The target is glutathione-specific gamma-glutamylcyclotransferase from Pseudomonadota.

Target sequence: MLEAYPWMKTWTDEQLDRSLAETMRSHPAGQDVWVFAYGSLIWNPTFATVERRVARIRGYHRRFCLRADMGRGSLERPGLFLGLDRGGQCAGVVFRVAGEQAPHELMLLWRREMLTGAYVPRWLKAETDDGPVRAIAMTINRDYSRYVGDWTAAETIEAIATAEGRFGRCSDYLFSTLEHLRELGLRDRMLERVAAGVRRFLAE

Starting binder sequence: DDAERIKSFARSALEVLERFPRTRETERYEEIPEEILEMLDDDDFDFDEDDDDFFELAELFFEMYLELFHV

Predicted starting complex, target first:
Amino acid sequence: MLEAYPWMKTWTDEQLDRSLAETMRSHPAGQDVWVFAYGSLIWNPTFATVERRVARIRGYHRRFCLRADMGRGSLERPGLFLGLDRGGQCAGVVFRVAGEQAPHELMLLWRREMLTGAYVPRWLKAETDDGPVRAIAMTINRDYSRYVGDWTAAETIEAIATAEGRFGRCSDYLFSTLEHLRELGLRDRMLERVAAGVRRFLAE
Amino acid sequence: DDAERIKSFARSALEVLERFPRTRETERYEEIPEEILEMLDDDDFDFDEDDDDFFELAELFFEMYLELFHV
Repeated sequence: MLEAYPWMKTWTDEQLDRSLAETMRSHPAGQDVWVFAYGSLIWNPTFATVERRVARIRGYHRRFCLRADMGRGSLERPGLFLGLDRGGQCAGVVFRVAGEQAPHELMLLWRREMLTGAYVPRWLKAETDDGPVRAIAMTINRDYSRYVGDWTAAETIEAIATAEGRFGRCSDYLFSTLEHLRELGLRDRMLERVAAGVRRFLAE
Repeated sequence: DDAERIKSFARSALEVLERFPRTRETERYEEIPEEILEMLDDDDFDFDEDDDDFFELAELFFEMYLELFHV
């Protein structure tokens, strides 16, 4: 049955729980947990938090690198979603989850983000104005079947500019992302260059 | 076992959706995994068929997931 619908191949609860347990093995029980957000988790975290700080990580950057064959794209004109890919740096937000609540809140975060296998949770150092924190970040899984590692800027721009599906245009997702980042005073020059290219494409 | 995996996915999505702001849009999205659970809890349901209604609903559910639960 699922072989005919490969997009429904999802992690089981056992896989999700195992992944969360493995991630948390090195984290002292009862201590607060920081989560690094670089996309929609910034404005829609869906887990209970007690603190938010602007943060920057090094070694990873925000990139449209996850192919979307549905939702905001199609098989013939795929769109793109964000991932955190190796290289560079990324400005975002860290959220603090109270240690007493972390087991349940992280279980929900895993159900939200890990179900398709598109991401790899990693502990990364996040620099804040109040000093560094160790934070969980959902980085892109470069072995994931929909990871896009070799598209040019022109191909990326064209995909974002032309893709649409049931939930709307991929370009609106890009523009909404940039709007939310600007509201927090965050800059992403690479994404801004992509957006400028998309605007030029759409004007033609 | 495919049915149990999809039911587990639908239950998890409902738990995450409870954390979204309560709007008409959010409440409409909850109907999708709820309907999936109702269909799969029916003792007469058979996965091995060409049940286009179920798979159209499941595709909509996965599209909803991608739209709402992305990073």

All structures and binding outcomes described here are computed, and none has been measured.

## Mutant 1: F62Y

Binding after F62Y is predicted to be stronger than in the starting binder. In the binder's third helix, F62 lies against target W7, M70 and T116. Tyrosine keeps W7 and M70 but leaves T116, while binder D2 gains a hydrogen bond to the backbone of target L2. The new hydroxyl has no evident partner, so the benefit may come from a small adjustment in fit. This mutant becomes the parent sequence.

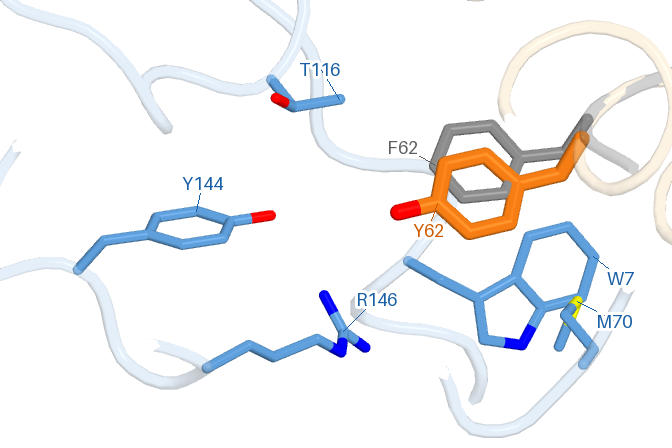
F62Y beside target W7, M70 and T116, with the old side chain in gray, the new one in orange and target residues in blue. Throughout, dashed lines are the polar contacts of just the one model drawn; the discussion ignores those that don't recur across predictions.

## Mutant 2: H70P

The H70P mutant is expected to lose affinity for the target. In the binder's C-terminal tail, H70 rests against target F81 and Y173 and forms backbone hydrogen bonds with S40 and R112. Proline retains these contacts but cannot reproduce the histidine's hydrogen bond to Y173. The binder also shifts, and its D2 and R5 leave target L2, suggesting that the rigid ring disturbs more than its immediate surroundings. H70 is kept.

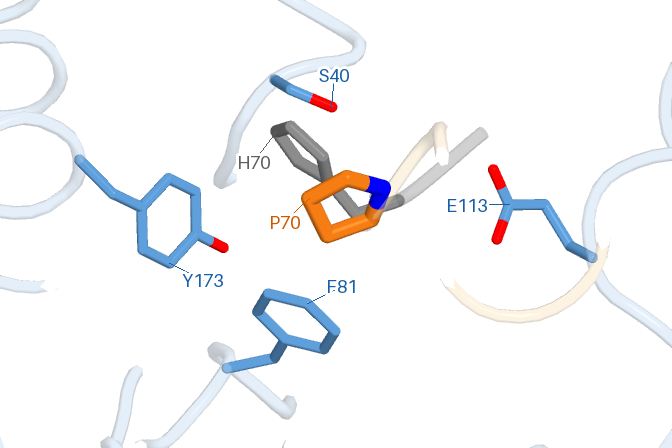
H70P with target S40, F81, E113 and Y173.

## Mutant 3: D2W, R5L, F20L and E67R

With D2W, R5L, F20L and E67R in place, the binder is predicted to bind far worse, and no reliable bound arrangement emerges. In the parent sequence, D2 and R5 of the first helix hydrogen-bond to the backbone of target L2 and T10, respectively. Binder F20 touches target T46, and binder E67 forms a salt bridge with target R72. Tryptophan and leucine are poor replacements for the polar anchors, and arginine at 67 would face a like charge, but the individual costs cannot be separated. None is retained.

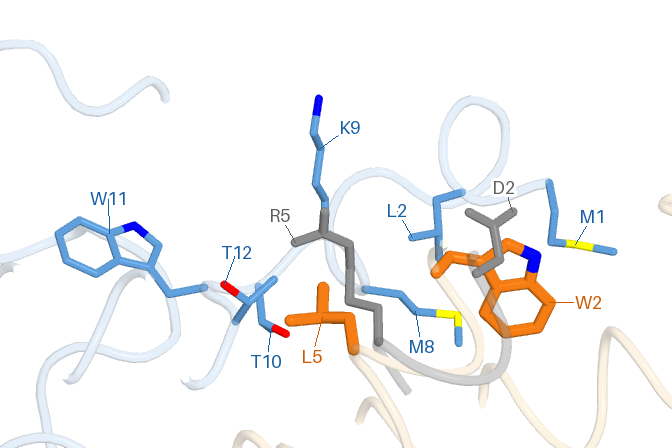
R5L and D2W, laid onto the parent's pose, near target M1, L2, M8 and T10.

## Mutant 4: S12N

The computed effect of S12N on binding is favorable. In the binder's first helix, S12 touches and hydrogen-bonds to target R111. Asparagine stays against R111, hydrogen-bonds instead to target D13 and extends to L115. Its longer, still polar side chain probably suits a site where charged and nonpolar groups meet. S12N joins the parent sequence.

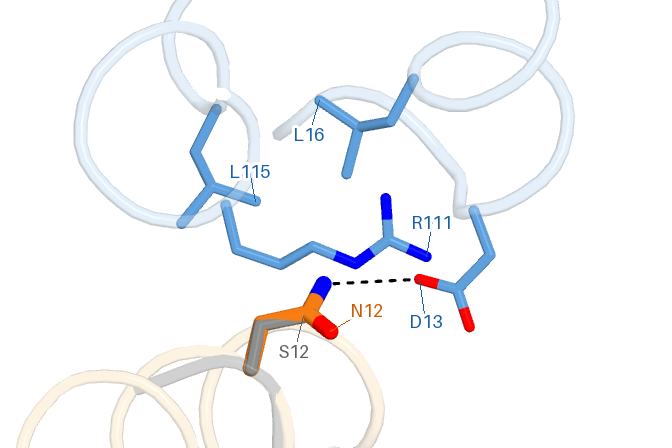
S12N among target D13, L16, R111 and L115.

## Mutant 5: Y62V, E63S, F69E and H70M

Together, Y62V, E63S, F69E and H70M are predicted to destabilize binding severely. In the third helix, E63 forms a salt bridge with target R166 and a hydrogen bond to the backbone of G71. Serine loses both, along with contact to target M70. In the tail, residue 69 trades target R112 for new interactions, including a salt bridge with R146. Valine at 62 and methionine at 70 largely preserve the earlier contacts. Losing the E63 network is a plausible cause, though it is not tested alone. The parent sequence stands.

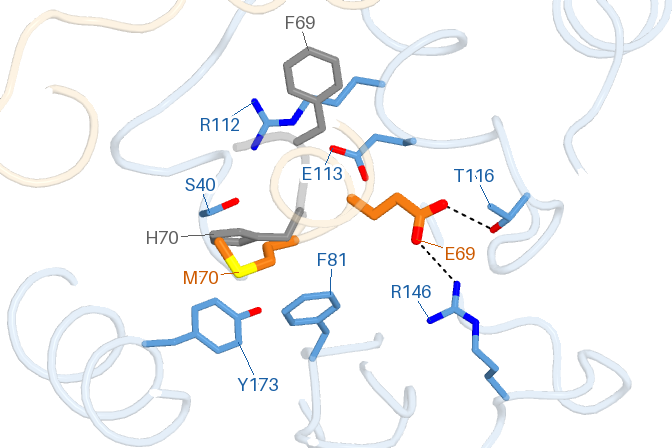
H70M and F69E with target S40, F81, R112, T116, R146 and Y173.

## Mutant 6: E15I, F55I, A58L and V71P

The combination of E15I, F55I, A58L and V71P is modelled as an improvement on the parent sequence. In the first helix, residue 15 moves from target L108 to R111. In the third, I55 keeps the phenylalanine's contact with target Y5, while L58 reaches W7, which alanine only grazes. At the C-terminus, proline exchanges target L82 for L41 and preserves the contacts with Y38, E113 and Y119 and the backbone hydrogen bond to S40.

Better nonpolar packing may explain the gain, but no single substitution can be credited. The bond from binder N12 to target D13 disappears, so it seems dispensable. All four substitutions are carried forward.

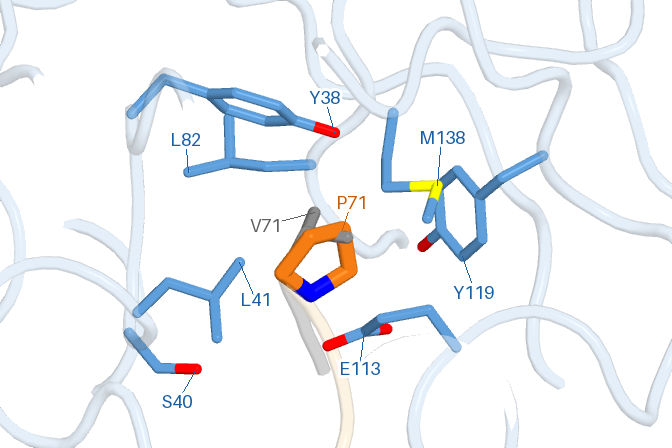
V71P among target Y38, S40, L41, L82, E113 and Y119.

## Mutant 7: M64L

Predicted binding after M64L is about the same. Methionine in the third helix only brushes target F167, whereas leucine settles against it. However, binder Y29 loses its own contact with that ring, so one hydrophobic contact may simply replace another. The parent sequence keeps M64.

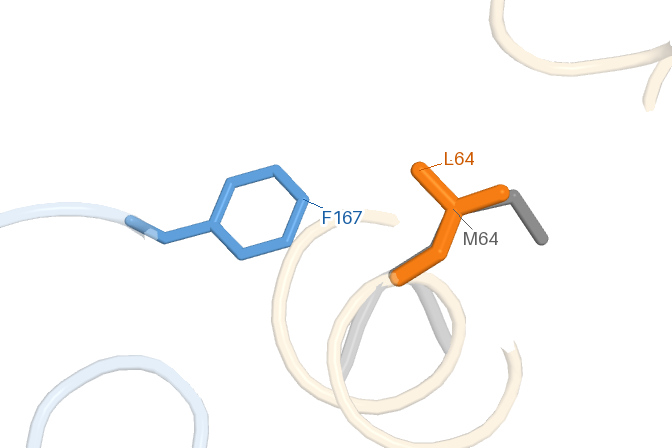
M64L beside target F167.

## Mutant 8: F20Y

The F20Y mutant is expected to have lower affinity than the parent sequence. In the loop after the binder's first helix, either ring lies against target T46, and the added hydroxyl gains no hydrogen bond to the target. Elsewhere, binder P71 loses target L41 while other contacts form. Shielding an unpaired hydroxyl from water could be costly, but the contacts do not settle the cause. F20 remains.

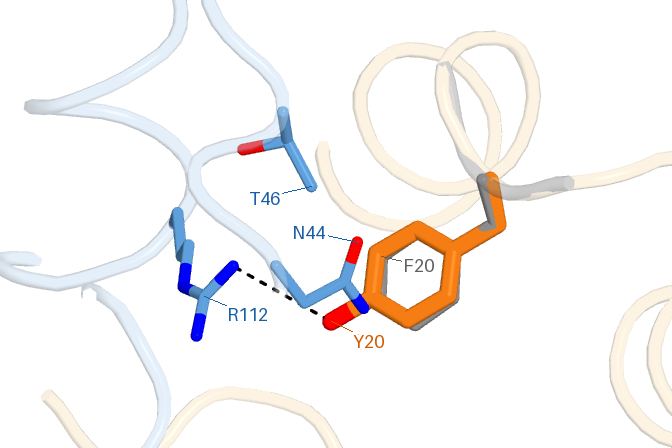
F20Y near target N44, T46 and R112.

## Mutant 9: I6V, L60Q, E67L and F69Y

With I6V, L60Q, E67L and F69Y, the binder is predicted to bind much more weakly. I6 in the first helix lies against target L2 and M8, whereas the shorter valine only skims W7 and M8. Binder D2 and R5 also move from L2 to M8. Leucine at 67 keeps target F167 but forfeits the salt bridge with R72. Glutamine at 60 stays against target R166, and tyrosine at 69 adds T116 and Y119 to its contact with R112. The losses at 6 and 67 are plausible but unseparated causes, and the whole set is discarded.

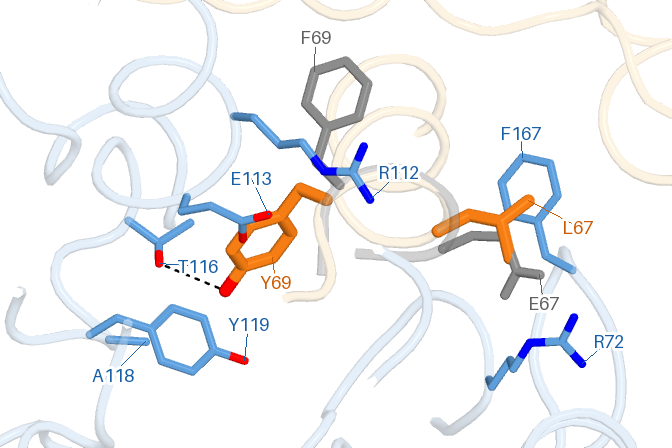
F69Y and E67L with target R72, R112, T116, Y119 and F167.

## Mutant 10: E27I

The computed effect of E27I is strongly unfavorable. E27, in the binder's second helix, has no persistent contact with the target, and isoleucine comes only just within reach of target F167. The larger change is distant: binder D2, R5 and I6 all leave target L2, with D2 and R5 moving to M8. The substitution may alter how the helices sit together, although local contacts do not explain this. The parent sequence is unchanged.

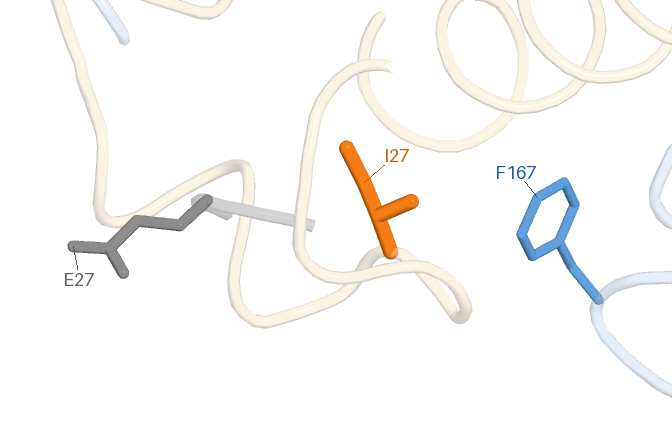
E27I near target F167, with the old binder laid onto the new pose.

## Mutant 11: H70P

H70P, now adjacent to P71, is predicted to destabilize binding. Residue 70 keeps target S40 and Y173 but loses F81 and its backbone hydrogen bond with R112. Binder P71 also loses target Y38, L41 and E113. Consecutive prolines probably restrict the tail's fit. Histidine shows no hydrogen bond to Y173 in this parent, so that bond cannot explain the preference in both backgrounds. H70 is again retained.

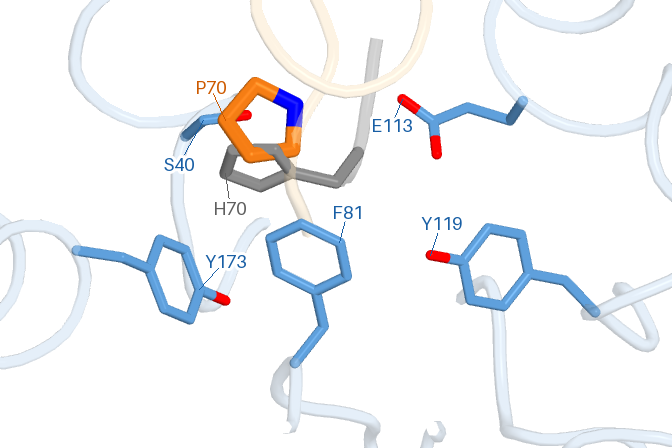
H70P with target S40, F81, E113, Y119 and Y173.

## Mutant 12: E4K

E4K is modelled as essentially no change from the parent sequence. Neither glutamate nor lysine at this first-helix position makes lasting contact with the target, which probably explains why charge reversal is tolerated. The substitution is not adopted.

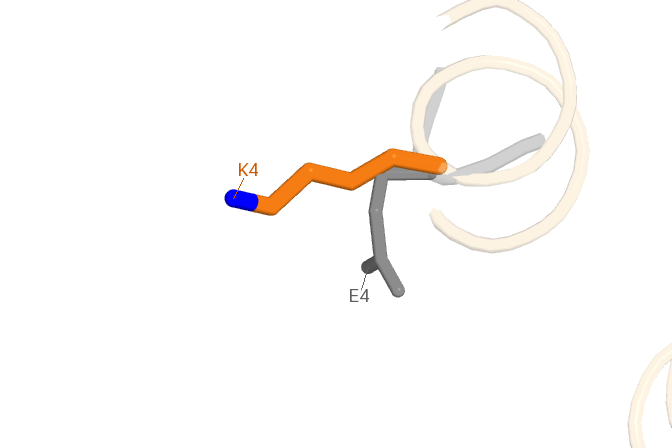
E4K, with no target residue close enough to be drawn.

## Mutant 13: T26S

Binding after T26S is predicted to be far weaker. Neither side chain at this second-helix position consistently reaches the target. Nevertheless, binder L58 loses target W7, binder F61 loses M8, and P71 loses its backbone hydrogen bond to S40, while other contacts appear. The threonine methyl may support the binder's fold, but the contacts leave the size of the effect unexplained. T26 stays.

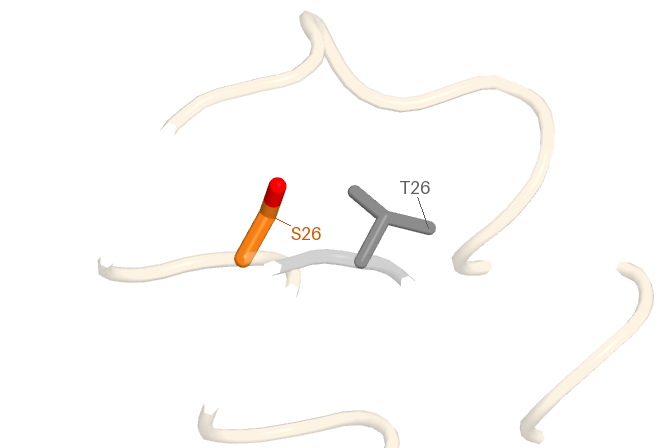
T26S, with no target residue close enough to be drawn.

## Mutant 14: N12T, I55S, E63R and E67P

The mutant carrying N12T, I55S, E63R and E67P is expected to lose much of its affinity, and it cannot be placed reliably on the target. In the parent sequence, N12 hydrogen-bonds to target R111, I55 touches Y5, and E63 and E67 pair with R166 and R72. Arginine at 63 would face a positive charge, while proline at 67 removes an acid and may distort the helix. The smaller residues at 12 and 55 could also lose contact. Any of these may contribute, and none is kept.

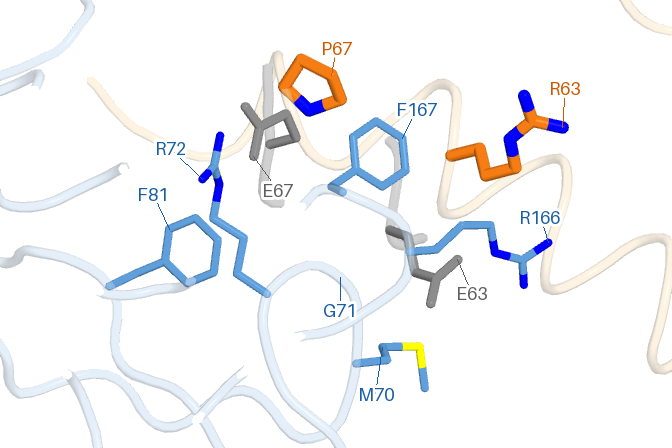
E63R and E67P, laid onto the parent's pose, near target M70, G71, R72, R166 and F167.

## Mutant 15: D50P

With D50P in place, the binder is predicted to bind far worse. D50, in the loop before the third helix, does not regularly contact the target. Proline reaches target L2, but binder D2, R5 and I6 lose that residue, and D2 and R5 move to M8. A stiffer loop may favor this rearrangement, though a similar shift follows E27I without a new proline. The substitution is rejected.

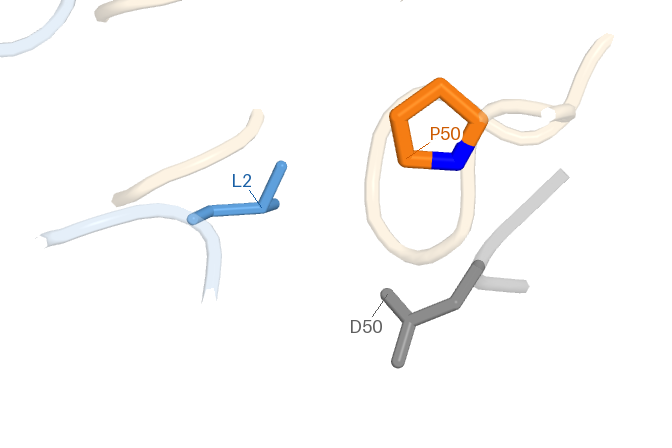
D50P beside target L2, with the old binder laid onto the new pose.

## The resulting design

The best design is mutant 6, which carries S12N, E15I, F55I, A58L, F62Y and V71P. It is predicted to bind far better than the starting binder, with a confidently modelled interface.

Final binder sequence: DDAERIKSFARNALIVLERFPRTRETERYEEIPEEILEMLDDDDFDFDEDDDDFIELLELFYEMYLELFHP

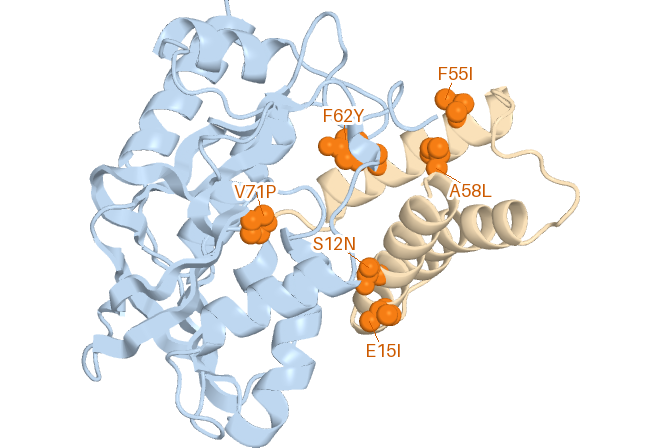
The final complex, with the target in pale blue, the binder in pale orange and side chains that differ from the start as orange spheres.

## What the target asks of a binder

The predictions favor hydrophobic side chains against the target's N-terminal segment, supplied by binder I6, F9, F47, F54, I55, L58, F61 and Y62, with tyrosine preferred to phenylalanine at 62. Polar D2 and R5 hold the target backbone alongside them, and several mutants with weaker predicted binding lose the bond from D2 to target L2. Further along the first helix, asparagine is favored over serine at 12, beside target R111 and L115. Binder R19 pairs with target E105, and phenylalanine is preferred to tyrosine at 20.

Target R166 and R72 appear to call for acids at binder positions 63 and 67, although these are only ever replaced alongside other substitutions. In the tail, the predictions favor histidine at 70, against target F81 and Y173, followed by a compact nonpolar residue that keeps the backbone bond to S40.

They argue against proline at 50 or 70, and probably against positive charge facing the target's arginines. Positions outside the interface also need care: E4K is tolerated, but T26S and E27I both sharply weaken predicted binding.